# Side-chain requirements of a nanobody directed at an FMN reductase-like protein

The starting design is a 123-residue nanobody that sits against an NADPH-dependent FMN reductase-like domain-containing protein from Alphaproteobacteria, using CDR2, CDR3 and one face of its framework. All structures and binding effects described here are computed, and only experiment could confirm them.

Target sequence: MQRNMKSNMYNFTILYGSTRKKRLGIRFVDFINRKIKSKGHKSSIVDPLEVKLPLLDKRYADFQKSKVPENIKKIQRVLKKSNAFIVVSAEYNHMPPPALINIFNYYYSEFNRKPSCVCTYSSGDFAGIRVQSPLRAMLSQLGCPPIKFGMYQPKISHFFDKKGLPSDELDADKRFNLFFDELLWYTKVLNT

Starting nanobody: QVQLQESGGGLVQAGGSLRLSCTASGRTFSKYAMGWFRQAPGKEREFVATVWLDGDITDYADSVKGRFTISRDNAKNTVYLQMNSLKPEDTAVYYCAAFRDTRISIDDDDFYWGQGTQVTVSS

Computed backbone of the complex, before any changes:
């Protein structure tokens, strides 16, 4: 970090929940990840296919310190170091995907007093918006207050290509900046 | 680790052009996204442009779109910023950055910064 830089660099963690073989939401995750890094901040993706968390039996805090499996310990370090969270979710019967709930349920204090935002997507027209309410309730319980804004993306494969590049008709940068500038404001305030 | 050295800054009249270069040493350059950021006195660091691994994905700040072009030459471990139609508002220290296209960023060594090069645009 150059000491002549005025802005602090913050750590953002994107929490994603799809384990499907042809995951369209990964396009949206890749876009968000790239935009955070382009703004000069660090970002990590907690991707359920990569982290391979078993269905919850024992939470991180319930392990003896020397016996924590490496994947569980690695996620804990990512979450603890995070200054803010971005949830990227489709809706499964109005609820979050099971893998996303499972990630959240492994941890607790790592979220406390850190802001979050809820970004949702769908292949169809509804943009996954029905999952907003249960996700916001869960985040509030974790002490991880969700901000007002997110990005809500219908027809995800039409508007984002396989590289996570947005269609020109979307004005995706403006939509990203709307929620991210707000999230960053809360991030700065809560990390003072 | 990665060390970055910028060059090509200087004094230029408004409407003029400059080309900044940033050469990376150390680890494999082709695994890093490269970017340019700038900071004017008393202001926060501002994103300028990024170019991803193979050069196929680029991003620009709105304030520089159409005037600045970022490119990379992986054989020479070098990223360039061609700055055309320069304005006094472009006056800043320009920093080269290298960051991993990784999905998990736990350590500080996922982002590397150069020392900066001064660009001054006179009216």
């Amino acid at each position: 970090m150059q000491r002549n830089m005025k802005s602090n660099m913050y750590n953002f963690t994107i929490l994603y929940g799809s384990t499907r073989k042809k995951r369209l939401g990964i396009r949206f995750v890749d876009f968000i990840n790239r935009k955070i890094k382009s703004k000069g901040h660090k970002s990590s993706i907690v991707d359920p296919l990569e982290v391979k968390l078993p269905l919850l039996d024992k939470r991180y805090a319930d392990f003896q310190k020397s016996k924590v499996p490496e994947n569980i310990k690695k996620i804990q370090r990512v979450l603890k170091k995070s200054n803010a969270f971005i949830v990227v979710s489709a809706e499964y019967n109005h609820m979050p995907p099971p893998a996303l709930i499972n990630i959240f349920n492994y941890y607790y204090s790592e979220f406390n007093r850190k802001p979050s935002c809820v970004c949702t997507y769908s292949s169809g027209d509804f943009a996954g918006i029905r999952v907003q309410s249960p996700l916001r309730a869960m985040l509030s319980q974790l002490g991880c207050p969700p901000i007002k804004f997110g990005m809500y993306q219908p027809k995800i494969s039409h508007f984002f290509d396989k590289k996570g590049l947005p269609s020109d008709e979307l004005d995706a940068d403006k939509r990203f900046n709307l929620f991210f500038d707000e999230l960053l404001w809360y991030t700065k305030v809560l990390n003072t | 680790q990665v060390q970055l050295q910028e060059s090509g800054g200087g004094l230029v009249q408004a409407g003029g052009s400059l080309r900044l270069s940033c050469t990376a040493s150390g680890r494999t350059f082709s695994k890093y996204a490269m970017g340019w950021f700038r900071q004017a006195p008393g202001k926060e660091r501002e994103f300028v442009a990024t170019v991803w691994l193979d050069g196929d994905i680029t991003d620009y700040a709105d304030s520089v779109k159409g005037r600045f072009t970022i490119s990379r030459d992986n054989a020479k471990n070098t990223v360039y910023l061609q700055m055309n139609s320069l304005k006094p508002e472009d006056t800043a220290v320009y920093y080269c950055a290298a960051f991993r296209d990784t999905r998990i960023s736990i350590d500080d060594d996922d982002f590397y910064w150069g020392q900066g090069t001064q660009v001054t645009v006179s009216s």

Numbering is sequential along each chain and follows no antibody scheme. CDR2 and Phe99 of the nanobody lie against a lysine-rich target helix running through Arg34 to Lys39. The rest of CDR3 follows the target strand from Lys42 to Ile45 and reaches a second helix bearing Lys74, Val78 and Lys81.

Each mutant is made from the incumbent, the best design so far, and compared with it. Residues belong to the nanobody unless assigned to the target.

## Glycine in place of Phe99

This mutant comes out far behind in the prediction, with no reliable binding pose. Phe99, in CDR3, rests against target Lys37. Glycine offers nothing to cover the lysine's hydrocarbon stem and may also loosen the loop.

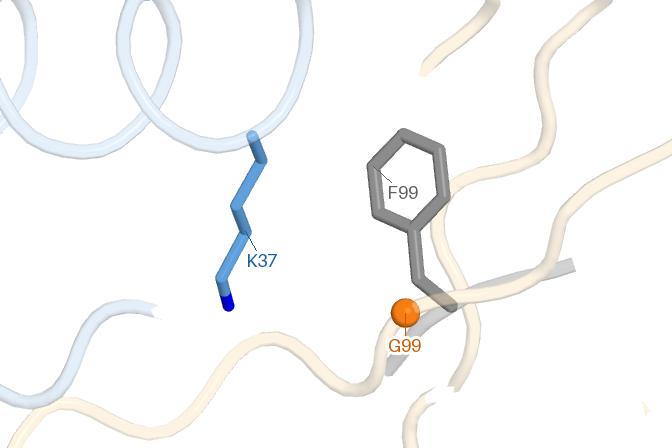
Glycine in place of Phe99 beside target Lys37, with the old side chain gray, the new residue orange and the target blue. Dashes in these pictures mark polar contacts in a single prediction; the discussion ignores those that don't recur across predictions.

## Valine in place of Phe99, leucine of Ile106, tyrosine of Asp110 and asparagine of Phe111

Predicted binding is greatly reduced, and the model finds no convincing arrangement. The substitutions remove aromatic rings from both target Lys37 and the target's Met9–Gly40 patch, a plausible cost, although their effects cannot be separated.

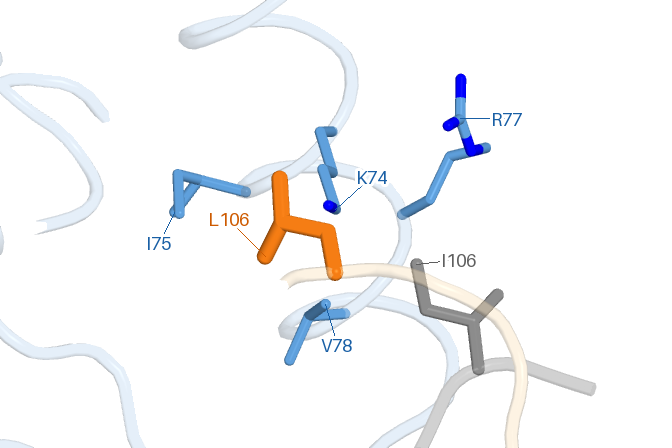
Leucine in place of Ile106, overlaid on the incumbent's pose near target Lys74, Arg77 and Val78.

## Aspartate in place of Trp52

Aspartate puts the design far behind in the prediction, its placement uncertain. Trp52 of CDR2 lies against target Arg34 and Lys37. An acid might seem a natural partner for them, but their long side chains apparently favor a broad aromatic surface.

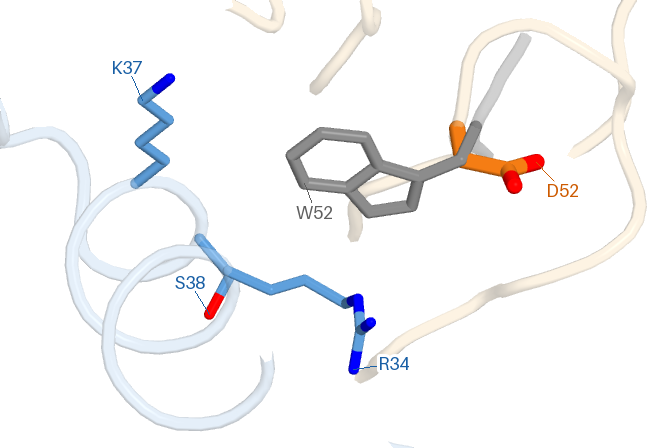
Aspartate in place of Trp52 near target Arg34, Lys37 and Ser38.

## Tyrosine in place of Phe99, alanine of Ser105, leucine of Ile106 and alanine of Phe111

Predicted binding falls steeply, and no dependable pose emerges. Tyrosine retains a ring at 99, but the alanines remove Ser105's hydroxyl, which bonds to the backbone of target Ser43, and Phe111's cover over target Met9. Either loss could contribute.

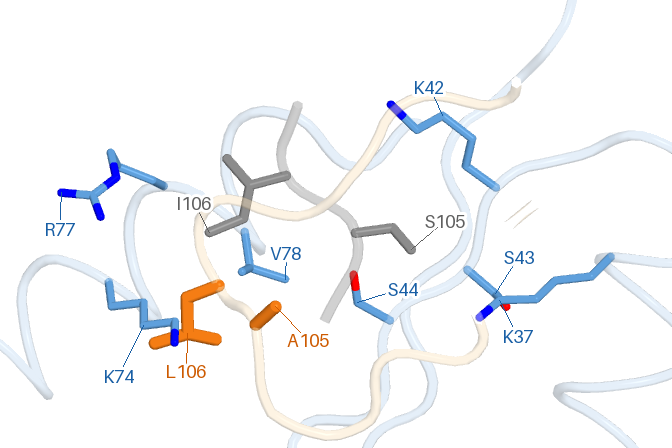
Leucine in place of Ile106 and alanine of Ser105, overlaid on the incumbent's pose near target Ser43, Ser44 and Val78.

## Methionine in place of Ile57, serine of Asp59, tyrosine of Ile106 and glutamine of Asp110

The mutant comes out behind in the prediction. Met57 preserves packing against target Arg34 and Leu165, and Gln110 gains a hydrogen bond to the backbone of target Ser43. However, Ser59 gives up a salt bridge to target Lys35, while Tyr106 keeps target Lys74 but loses Val78 and Lys81.

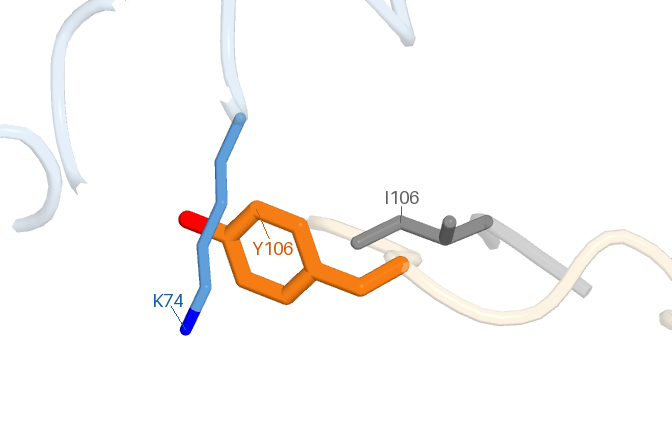
Tyrosine in place of Ile106 beside target Lys74, with the incumbent overlaid on the new pose.

## Proline in place of Gly55

Predicted binding is essentially unchanged, so the incumbent stays. Neither residue makes lasting contact with the target. The salt bridge to target Lys163 passes from Asp56 to Asp54, suggesting that this part of CDR2 can adjust.

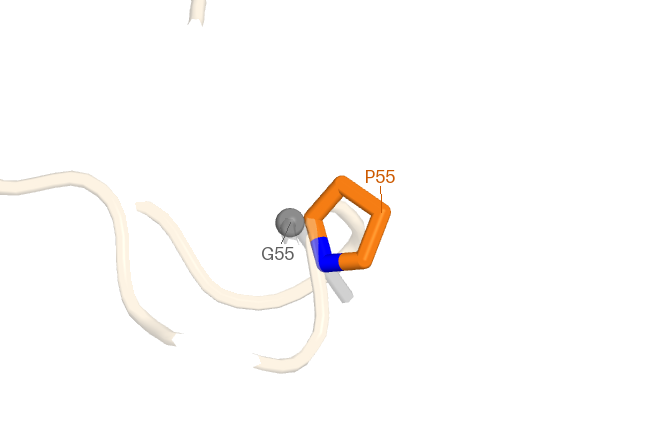
Proline in place of Gly55, with no target residue close enough to draw.

## Serine in place of Asp56

The mutant comes out about level in the prediction and is not retained. Serine abandons the salt bridge to target Lys163, a loop residue. That pairing seems dispensable, perhaps because water competes well for exposed charges.

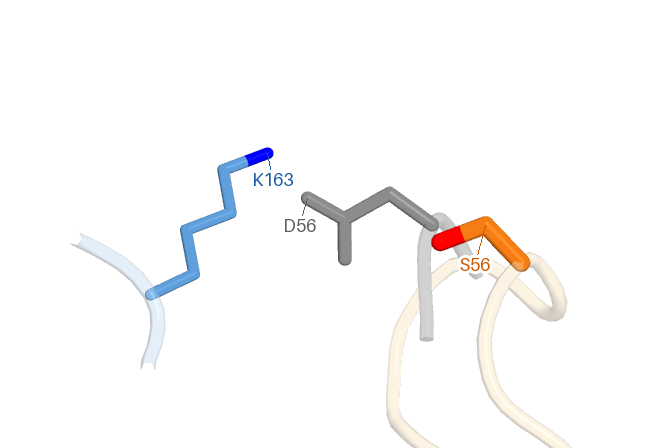
Serine in place of Asp56 near target Lys163.

## Asparagine in place of Asp101, valine of Thr102, proline of Ile106 and threonine of Asp110

Together these substitutions reduce predicted binding. Asn101 gains a hydrogen bond to target Asn33, but Val102 lacks the former backbone bond to target Lys37, and Pro106 loses hold of the second helix. Ser105 also loses its backbone bond to target Ser44, so CDR3 appears less well seated.

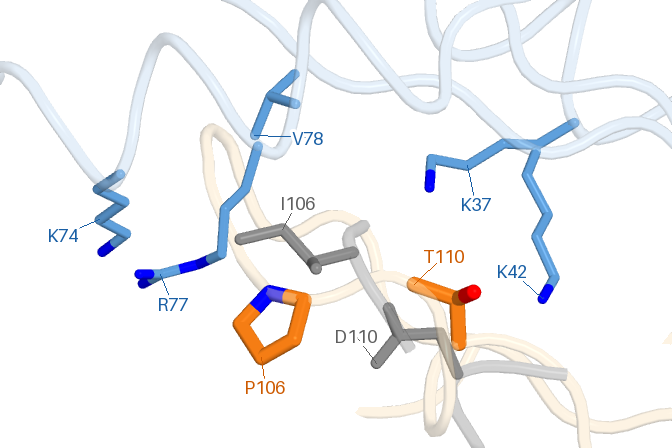
Proline in place of Ile106 and threonine of Asp110, with target Lys42, Lys74, Arg77 and Val78.

## Serine in place of Asp59

Predicted binding is reduced by this substitution alone. The CDR2 aspartate forms a salt bridge with target Lys35, whereas serine only grazes target Lys35 and Ser38. The bridge evidently outweighs any repulsion from nearby target Asp173, and its loss may account for the earlier mutant containing Ser59.

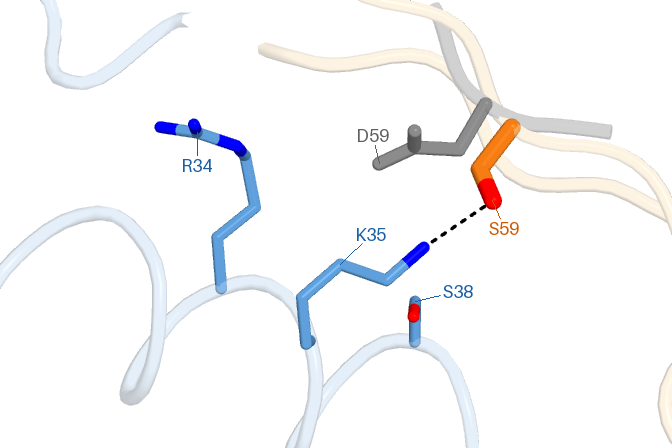
Serine in place of Asp59 near target Arg34, Lys35 and Ser38.

## Tyrosine in place of Asp110

Tyrosine leaves the design behind in the prediction. Aspartate scarcely reaches target Lys42, while the ring packs against target Lys37 and Lys42. Elsewhere, Arg103 exchanges packing on target Glu50 for Ile26, and Gln39 stops packing on target Met5. These contacts do not clearly explain the decline.

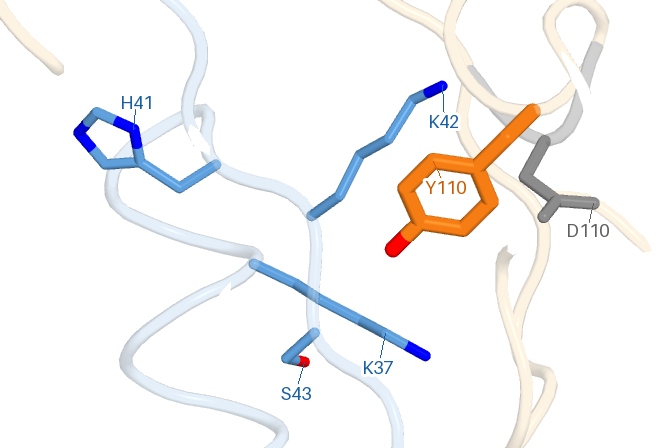
Tyrosine in place of Asp110 beside target Lys37 and Lys42.

## Phenylalanine in place of Ser105

Predicted binding is sharply reduced. The ring packs against target Val51, Lys74, Ile75 and Val78, but the hydrogen bonds to target Ser43 and Ser44 disappear, as does Arg103's salt bridge to target Asp47. Its bulk probably pulls the loop away from the strand.

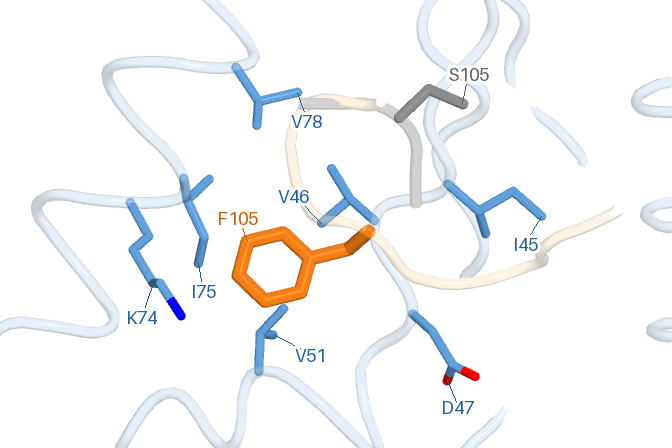
Phenylalanine in place of Ser105 among target Val51, Lys74, Ile75 and Val78, with the incumbent overlaid on the new pose.

## Tryptophan in place of Phe111

Predicted binding is improved, and this mutant becomes the incumbent. Tryptophan keeps the packing on target Met9 and Gly40, extends it to target Lys37 and Lys42, and makes a backbone hydrogen bond to target Lys6. Asp110 also gains a salt bridge to target Lys42. The larger ring seems to fill this site more completely while preserving its aromatic character.

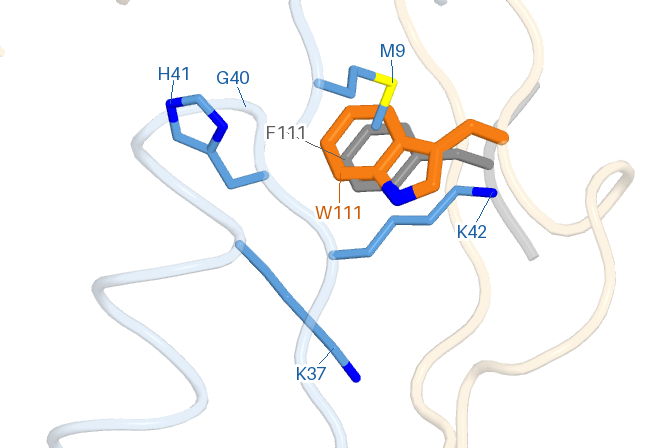
Tryptophan in place of Phe111 among target Met9, Lys37, Gly40 and Lys42.

## Valine in place of Ile57, serine of Asp59, leucine of Arg100 and isoleucine of Asp107

This mutant falls far behind the Trp111 incumbent in the prediction. Val57 no longer reaches target Arg34, Ser59 loses target Lys35, and Ile107 loses the backbone bond to target Lys42. Leu100 gains a backbone bond to target Lys37. Only Ser59 has proved costly on its own.

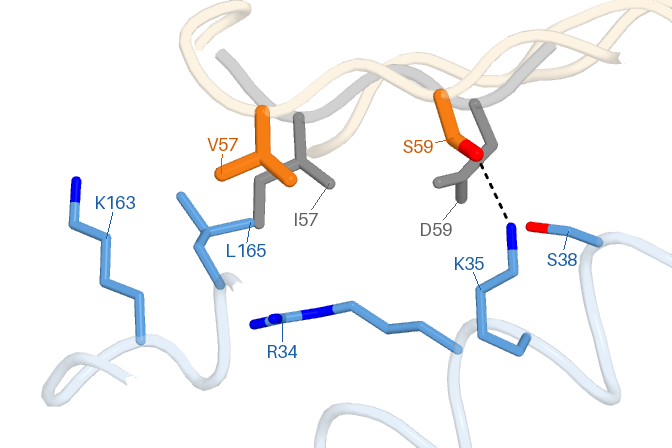
Serine in place of Asp59 and valine of Ile57 near target Arg34, Lys35 and Leu165.

## Alanine in place of Phe99, serine of Arg103, asparagine of Ser105 and leucine of Asp108

Predicted binding is much reduced, with no trustworthy pose. Arg103 had paired with target Asp30, Asp47 and Glu50, and Asp108 with target Lys42 and Lys81. Removing both charges along with the Phe99 ring probably deprives CDR3 of too much support.

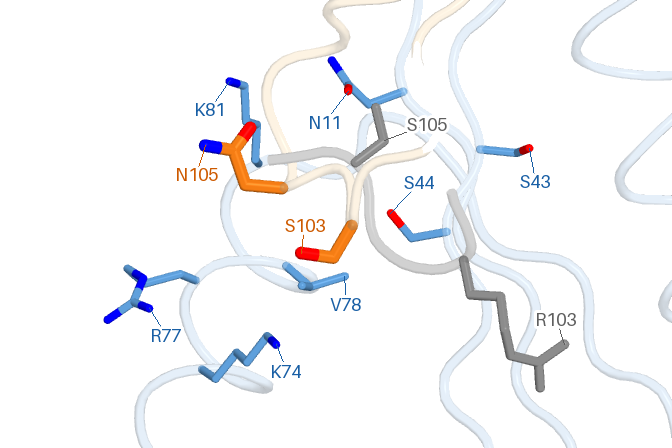
Serine in place of Arg103 and asparagine of Ser105, overlaid on the incumbent's pose near target Ser43, Ser44 and Lys81.

## Leucine in place of Phe99, proline of Arg100, serine of Arg103 and glutamate of Ile106

The design comes out far behind in the prediction, and its pose shifts. Leu99 still meets target Lys37, and Pro100 bonds to it through the backbone. Ser103, however, offers only a hydrogen bond to target Glu50 where arginine engaged the whole acidic cluster, and Glu106 leaves target Val78 and Lys81.

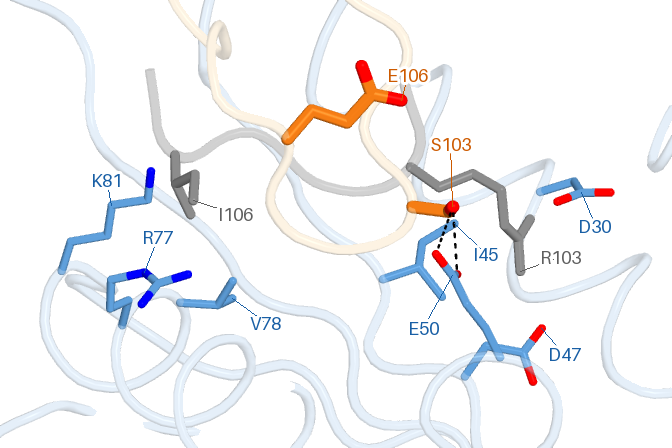
Serine in place of Arg103 and glutamate of Ile106, with target Asp30, Asp47, Glu50 and Val78.

## Glutamine in place of Trp52, glutamine of Phe99, leucine of Arg100 and methionine of Ile104

A large reduction in predicted binding follows. Met104 extends packing to target Val51 and Ile75, and Gln99 still contacts target Lys37. Leu100 makes no lasting contact, and Gln52 merely brushes target Arg34. The missing rings are a likely cause, consistent with the single substitutions at 52 and 99.

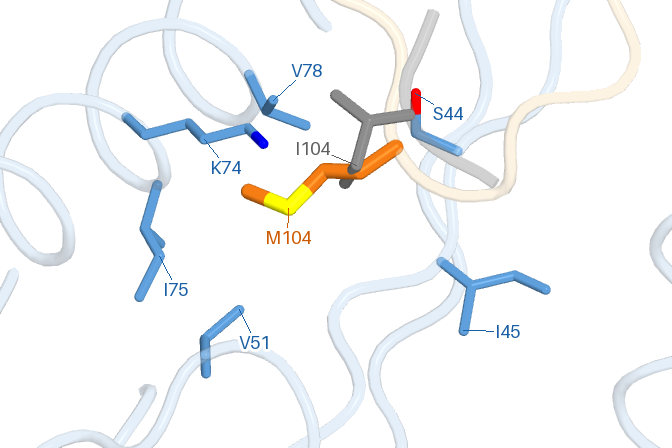
Methionine in place of Ile104 among target Val51, Lys74, Ile75 and Val78.

## Proline in place of Leu53, valine of Thr102, proline of Ile106 and threonine of Asp110

This mutant comes out ahead in the prediction and replaces the incumbent. Pro106 packs against target Lys74, Arg77 and Val78, Asp107 gains a salt bridge to target Arg77, and the backbones of Ser105 and Asp107 bond to target Lys81. Val102 retains the backbone bond to target Lys37. Pro53 makes no steady contact, and Thr110 gives up the bridge to target Lys42.

The same substitutions at 102, 106 and 110 reduced predicted binding when accompanied by Asn101, without Pro53 or Trp111. Their value thus seems to depend on context, and none can take individual credit.

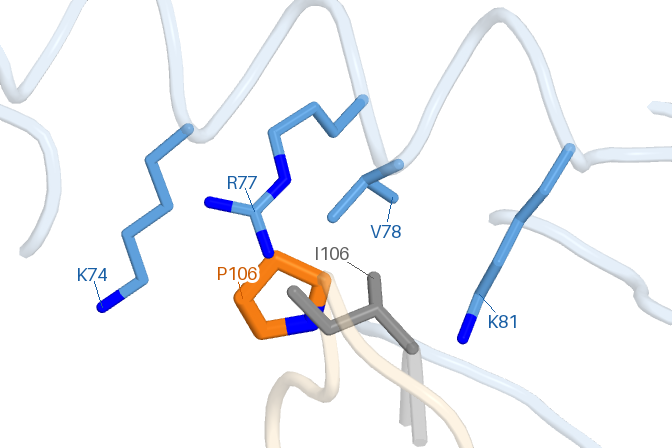
Proline in place of Ile106 beside target Lys74, Arg77, Val78 and Lys81.

## The resulting design and what the target favors

The best design carries Pro53, Val102, Pro106, Thr110 and Trp111. It comes out far ahead of the start in the prediction, with a confidently modelled interface.

Final nanobody: QVQLQESGGGLVQAGGSLRLSCTASGRTFSKYAMGWFRQAPGKEREFVATVWPDGDITDYADSVKGRFTISRDNAKNTVYLQMNSLKPEDTAVYYCAAFRDVRISPDDDTWYWGQGTQVTVSS

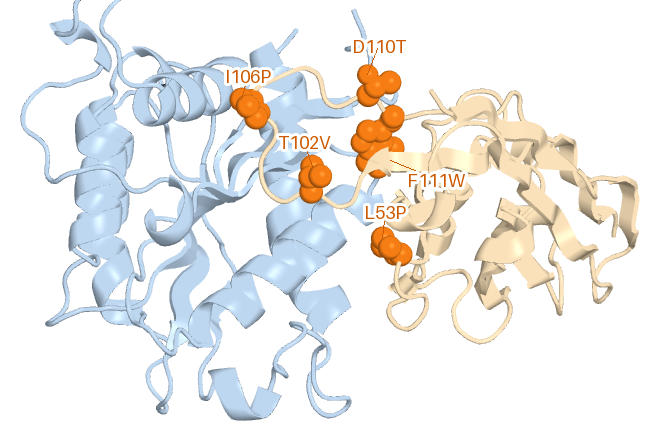
The final complex, with the target pale blue, the nanobody pale orange and the substituted side chains as orange spheres.

The predictions favor aromatic cover for the target's basic helix and its surroundings: tryptophan at 52, phenylalanine at 99 and tryptophan at 111. They also favor aspartate at 59 opposite target Lys35, and a small serine at 105 beside the strand. Arg103 appears suited to the target's acidic cluster, as do compact nonpolar residues at 104 and 106 to the second helix and Asp107 to target Arg77, although these positions were never varied alone.

Positions 55 and 56 tolerate the substitutions tried. The changes to avoid are stripping the rings from 52 or 99, neutralizing 59, and placing bulky aromatics at 105 or 110, where added packing comes with weaker predicted binding.